The target is a sulfurtransferase TusA family protein.

Target sequence: MEADQTLDAKGLQCPMPLVKAQKAIKKMKSGEILKIVTNDSGSYSDIPAWAKTTGNKLIERKEEEGMYIFWIQKS

Starting minibinder: SFLDQAGNNPEARASIRRIYRHKMRQIEAVRRAAEAHGPGDPEFQNIARVAIAALRRMMYNEMMRVVREANQ

All structures and outcomes described here are computed predictions, and none has been measured in the lab.

## Round 1: H22R/A29T

Binder His22 and Ala29 sit on helix 2, with no contacts to assign because the starting design has no reliable docking position. With both swaps it is predicted to bind more tightly, and becomes the best design so far. Thr29 rests against target Pro15, while Arg22 finds no consistent partner. The threonine's extra bulk may help seat the helix, but the two effects can't be separated.

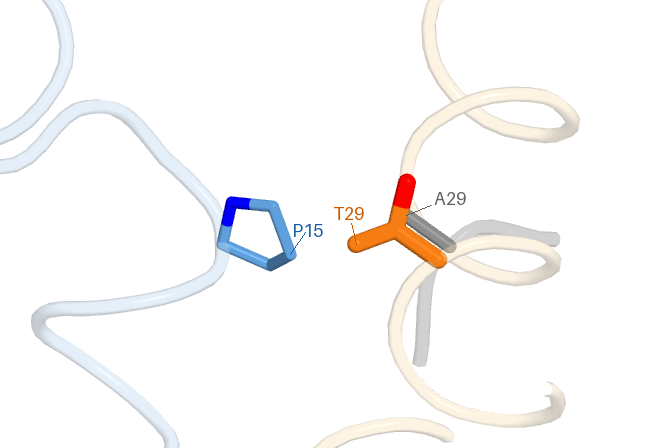
A29T beside target Pro15, with the old side chain gray, the new one orange and the target blue. Only one of the repeated predictions is pictured each time, with dashes for its possible hydrogen bonds; the text follows the consensus of the predictions, so the two can differ.

## Round 2: V50W/M58H

On binder helix 3, Val50 touches target Gln22, and Met58 lies against target Leu18, Asp46 and Ala49. The pair underperforms badly in silico and is dropped. The binder can no longer be placed with confidence. Tryptophan may be too large, or histidine a poor substitute for a flexible, greasy methionine.

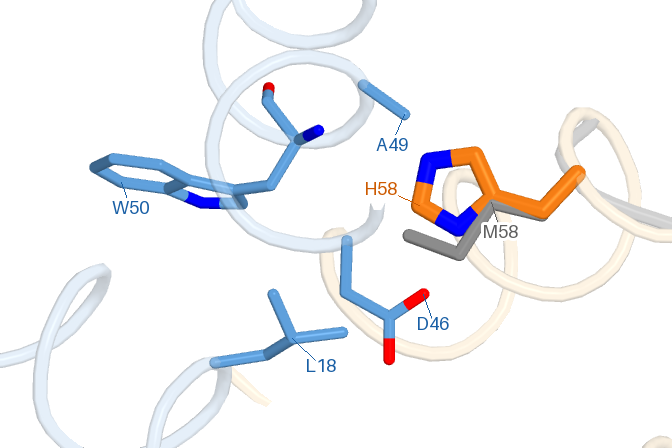
M58H laid onto the earlier pose, near target Leu18, Asp46, Ala49 and Trp50.

## Round 3: I47E

Ile47, on binder helix 3, contacts target Val19, Gln22 and Lys23. Glutamate here is predicted to bind far better, and is carried forward. Glu47 keeps only the Lys23 contact, while binder Gln26 leaves target Cys14 and gains a hydrogen bond to target Asp46. An acid plausibly suits this lysine-rich stretch of the target, though the gain could also come from the adjustments elsewhere.

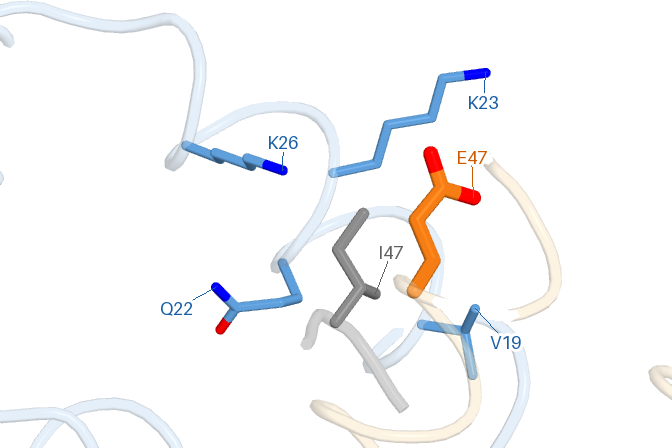
I47E with target Val19, Gln22, Lys23 and Lys26.

## Round 4: L55F

Binder Leu55 reaches from helix 3 to target Pro15. The phenylalanine variant is predicted to bind much more weakly, so leucine stays. The ring keeps Pro15 and adds target Leu18, but touching more isn't the same as fitting: a rigid aromatic probably crowds this spot.

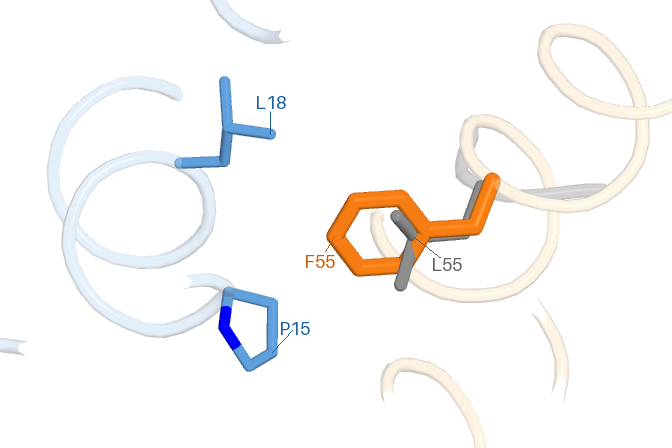
L55F next to target Pro15 and Leu18.

## Round 5: A51V

Ala51 on binder helix 3 only grazes target Val19. Valine outperforms it in silico and joins the best design so far. Val51 nestles against target Leu18, Val19 and Gln22, and binder Phe44 picks up Val19, although Leu55 and Met58 give up some packing. The likely explanation is that two extra methyl groups fill a mostly hydrophobic gap.

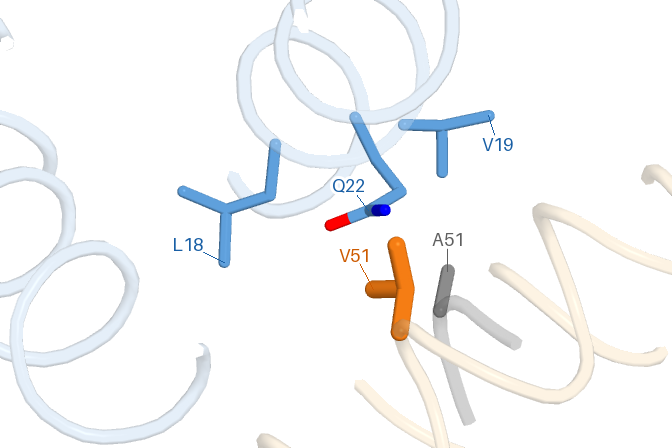
A51V among target Leu18, Val19 and Gln22.

## Round 6: E43V/M58V

On helix 3, binder Glu43 brushes target Lys23 and Lys27, while Met58 now covers target Asp46, Ala49 and Trp50. Predicted binding is far worse, and neither swap is kept. Val43 has no stable contact, and Val58 reaches only Asp46. That aspartate loses its salt bridge to binder Arg22 and its hydrogen bond to Gln26. Valine may be too short at 58, though removing an acid near the lysines could also cost something.

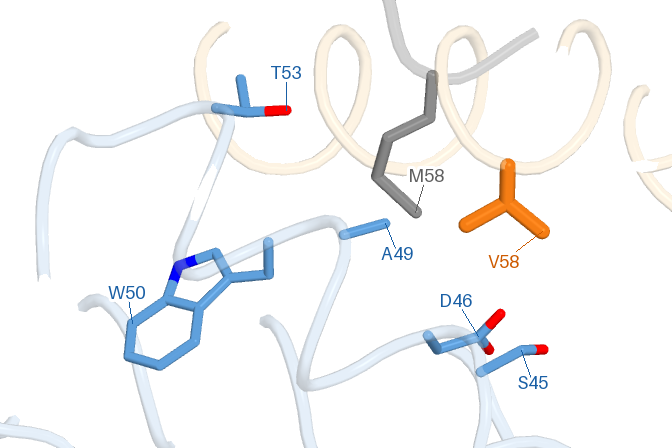
M58V with target Ser45, Asp46, Ala49, Trp50 and Thr53.

## Round 7: R22H/M58A

Binder Arg22 pairs with target Asp46, and Met58 spans target Asp46, Ala49 and Trp50. This variant is predicted to bind more weakly and is set aside. The pose shifts, His22 makes no lasting contact, and Ala58 retains just Asp46. Either the lost charge pair or the lost packing could be responsible.

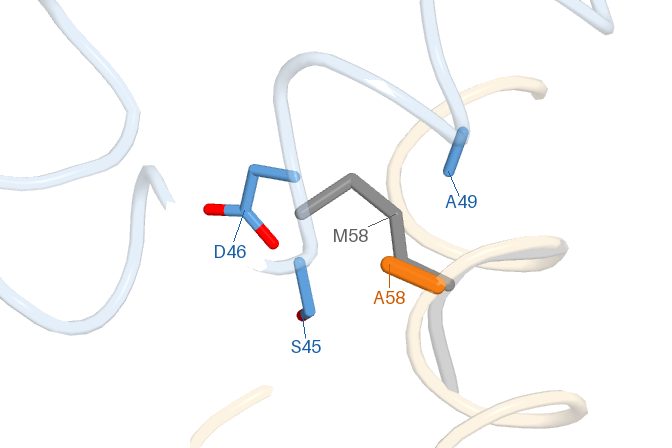
M58A near target Ser45, Asp46 and Ala49, with the old binder laid onto the new pose.

## Round 8: Q26D

Gln26 on binder helix 2 leans on target Pro15 and hydrogen-bonds to target Asp46. Predicted binding is about the same with aspartate, so glutamine remains. Asp26 still touches Pro15 but puts a negative charge beside Asp46. That looks unfavorable, and the contacts don't explain why it is tolerated.

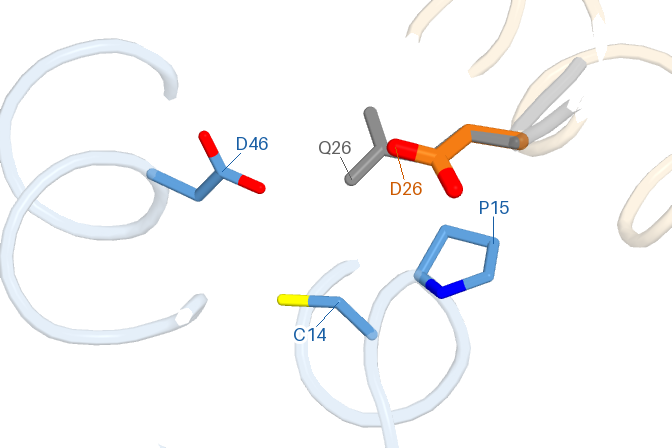
Q26D beside target Cys14, Pro15 and Asp46.

## Round 9: Q26R/E47I

Binder Gln26 meets target Pro15 and Asp46. Glu47 by now lies along target Gln22, Lys23 and Lys26, forming a salt bridge with the last. In silico the double swap underperforms by a wide margin and is discarded. Ile47 touches target Val19, Gln22 and Lys23, without the bridge. Arg26 contacts target Cys14 and Pro15 and pairs with Asp46, while binder Arg22 loses that partner. The arginines may compete for one carboxylate, but neither swap is tested alone here.

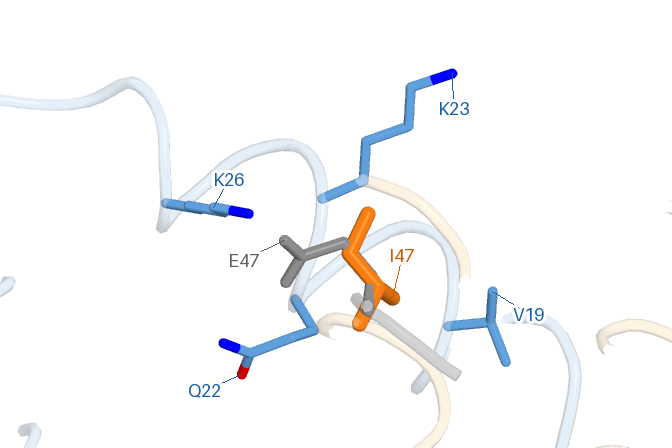
E47I with target Val19, Gln22, Lys23 and Lys26.

## Round 10: T29V/F44I

Binder Thr29 sits on target Pro15, and Phe44, on helix 3, sits on target Val19. Together the swaps are predicted to bind worse, and both are left behind. Val29 preserves the proline contact, but Ile44 loses its hold on the target, and binder Glu47 gives up some packing. That suggests the phenylalanine's reach matters, without ruling out a cost at 29.

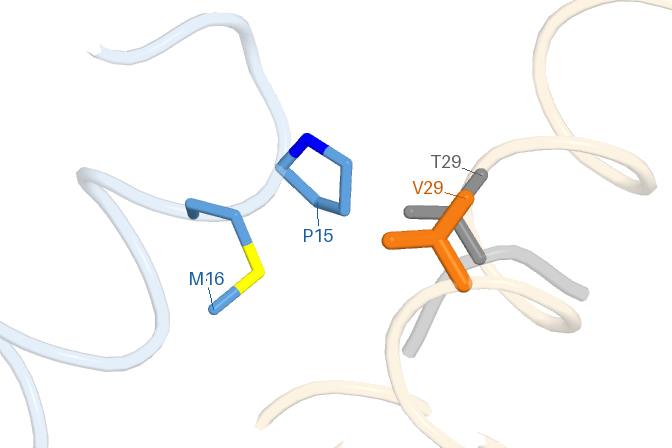
T29V near target Pro15 and Met16.

## Round 11: V50T

Binder Val50 rests on target Gln22. Threonine makes essentially no difference to predicted binding, and valine stays. Thr50 makes the same contact with nearly the same shape, so a hydroxyl seems acceptable beside this polar partner.

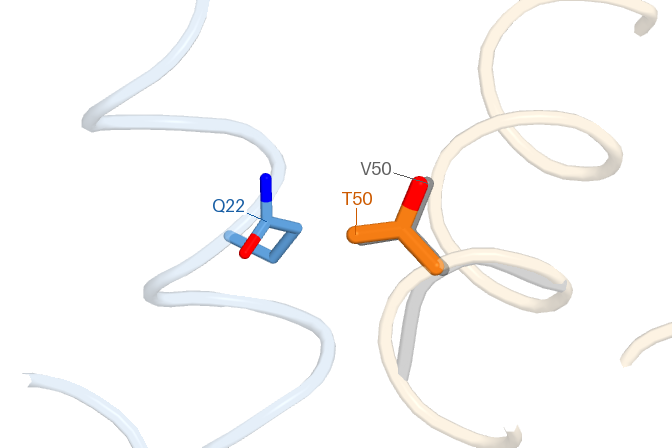
V50T against target Gln22.

## Round 12: K23R

Binder Lys23, on helix 2, forms a salt bridge with target Asp46. The arginine version performs comparably in silico and isn't adopted. It keeps the bridge, which suggests that the positive charge counts for more than the group carrying it.

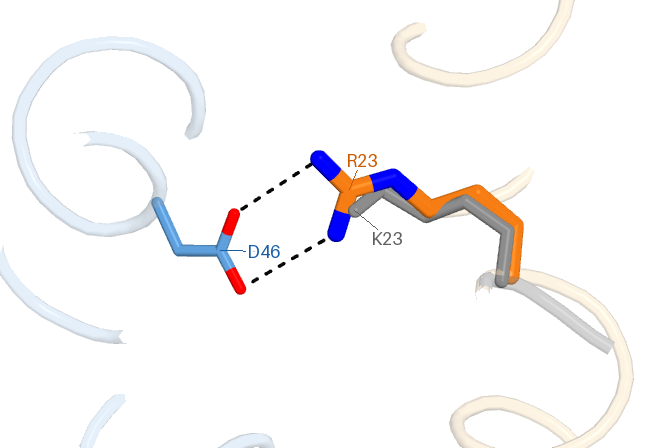
Binder swap K23R beside target Asp46.

## Round 13: A54Q

Ala54 on binder helix 3 is just within reach of target Trp50, Thr53 and Thr54. Predicted binding holds level, so alanine is retained. Gln54 hydrogen-bonds to target Gln22 and Trp50 and touches Thr54, while binder Glu47 loses some packing. That loss, or the cost of stripping water from an amide, may cancel the new bonds.

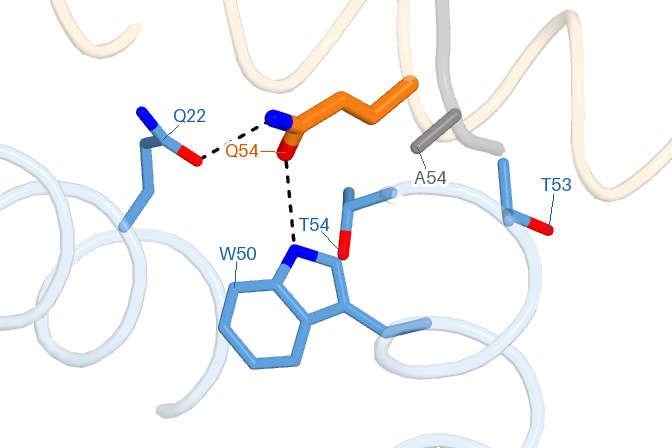
A54Q with target Gln22, Trp50, Thr53 and Thr54.

## Round 14: T29I/N61E

Binder Thr29 contacts target Pro15, whereas Asn61 on helix 3 has no regular partner. The variant is predicted to bind about as well as the best design so far, which stands. Ile29 still meets the proline and Glu61 stays unengaged, so position 29 apparently doesn't need its hydroxyl.

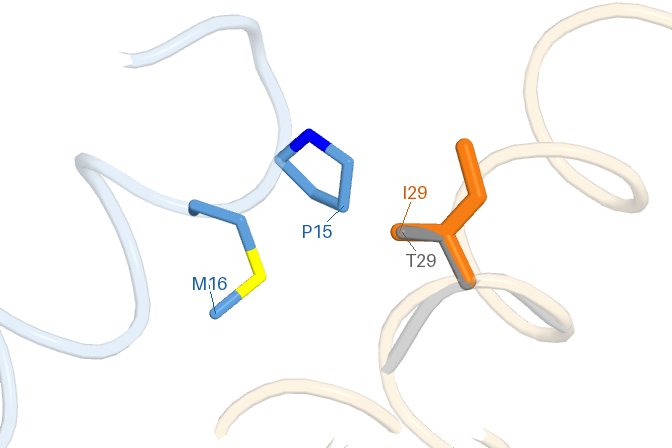
T29I near target Pro15 and Met16.

## Round 15: E47I/Y60R

Binder Glu47 touches target Gln22 and Lys23 and pairs with target Lys26. Tyr60, further along helix 3, makes no persistent contact. This combination is predicted to bind better and becomes the best design so far. Ile47 keeps Gln22 and Lys23 without the salt bridge, and Arg60 doesn't engage the target.

The contacts don't account for the gain, especially since glutamate beats isoleucine in round 3. Arg60 might act through overall charge or helix stability, or Val51 might have changed what position 47 needs. Because E47I also appears in round 9, Q26R now looks the likelier source of that loss.

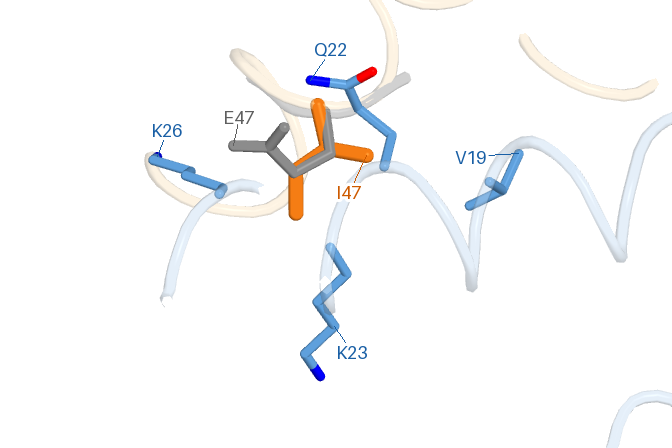
E47I alongside target Val19, Gln22, Lys23 and Lys26.

## Round 16: V30R

Val30 on binder helix 2 tucks against target Pro15 and Val19. With arginine, predicted binding is far weaker, and the swap is rejected. No dependable pose remains, probably because a long, charged side chain can't be accommodated on this nonpolar patch.

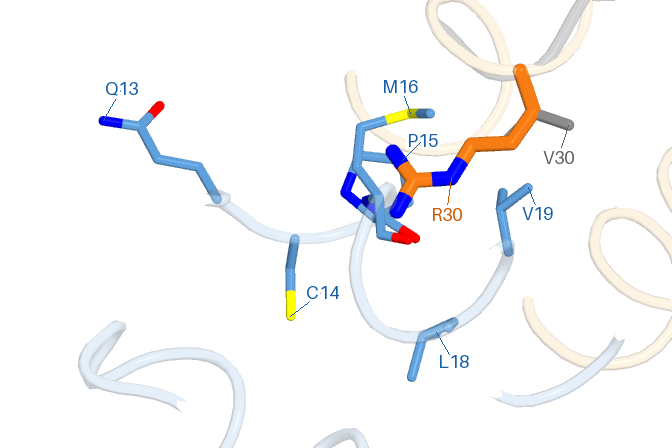
V30R laid onto the earlier pose, with target Gln13, Cys14, Pro15, Met16, Leu18 and Val19.

## Round 17: Q26I/V51M

Binder Gln26 engages target Pro15 and Asp46, and Val51 fits against target Leu18, Val19 and Gln22. The variant heavily underperforms in silico and isn't kept. Ile26 touches target Cys14 and Pro15 but can't supply the hydrogen bond. Met51 keeps valine's partners and extends to target Trp50, while binder Val30 comes off Val19. Since round 8 tolerates losing the hydrogen bond, overfilling at 51 is plausible, though isoleucine may contribute.

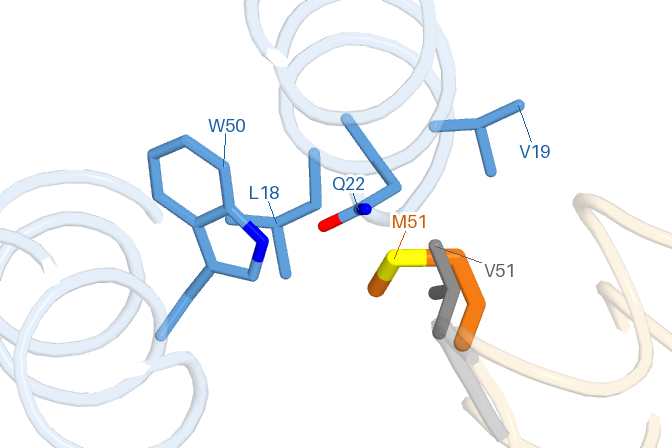
V51M among target Leu18, Val19, Gln22 and Trp50.

## Round 18: M58E/E62D

Binder Met58 covers target Asp46, Ala49 and Trp50, and Glu62, a helical turn away, holds its negative charge near Asp46. The pair is predicted to bind much worse and is dropped. Asp62 has no steady partner. Glu58 hydrogen-bonds to target Ser45 but sits close to Asp46, which loses its links to binder Arg22 and Gln26. Charge repulsion and lost hydrophobic packing are the likely causes.

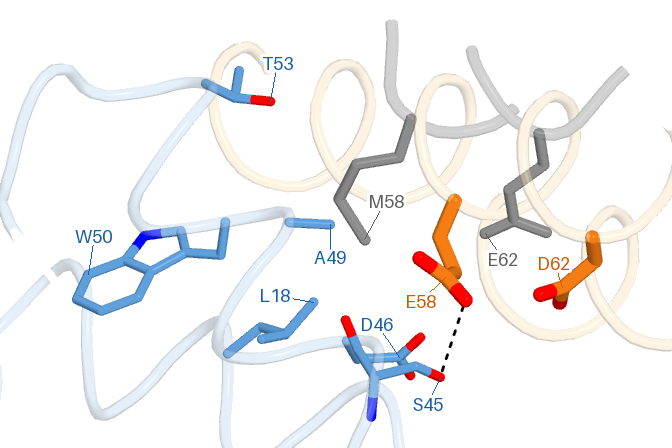
M58E/E62D with target Leu18, Ser45, Asp46, Ala49, Trp50 and Thr53.

## What the predictions favor

The best design overall comes from round 15. It carries H22R/A29T/A51V/Y60R, with position 47 back at isoleucine, and is predicted to bind far better than the start, in a confidently modelled pose.

Final sequence: SFLDQAGNNPEARASIRRIYRRKMRQIETVRRAAEAHGPGDPEFQNIARVVIAALRRMMRNEMMRVVREANQ

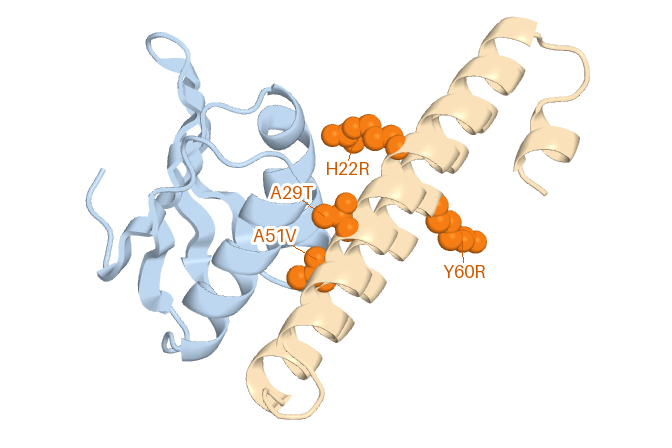
The final complex, with the target pale blue, the binder pale orange and side chains that differ from the start as orange spheres.

The predictions favor closely fitted, mostly nonpolar side chains over target Pro15, Leu18 and Val19. On the binder that means valine at 30 and 51, a branched residue such as threonine or isoleucine at 29, leucine over phenylalanine at 55, and probably phenylalanine at 44. Binder Met58 covers target Asp46, Ala49 and Trp50, and every variant replacing it fares worse, though always alongside a second swap.

Around target Asp46, the favored design places positive charges at binder positions 22 and 23, with either lysine or arginine serving at 23, plus a hydrogen bond from Gln26 that appears dispensable. Binder positions 50 and 54 tolerate the polar residues tried, and whether 47 prefers glutamate or isoleucine in the final design is unsettled.

The predictions argue against arginine at binder position 30 and an aromatic at 55. On the weaker evidence of paired swaps, they also disfavor arginine at 26, bulky residues at 50 or 51, and short or polar ones at 58.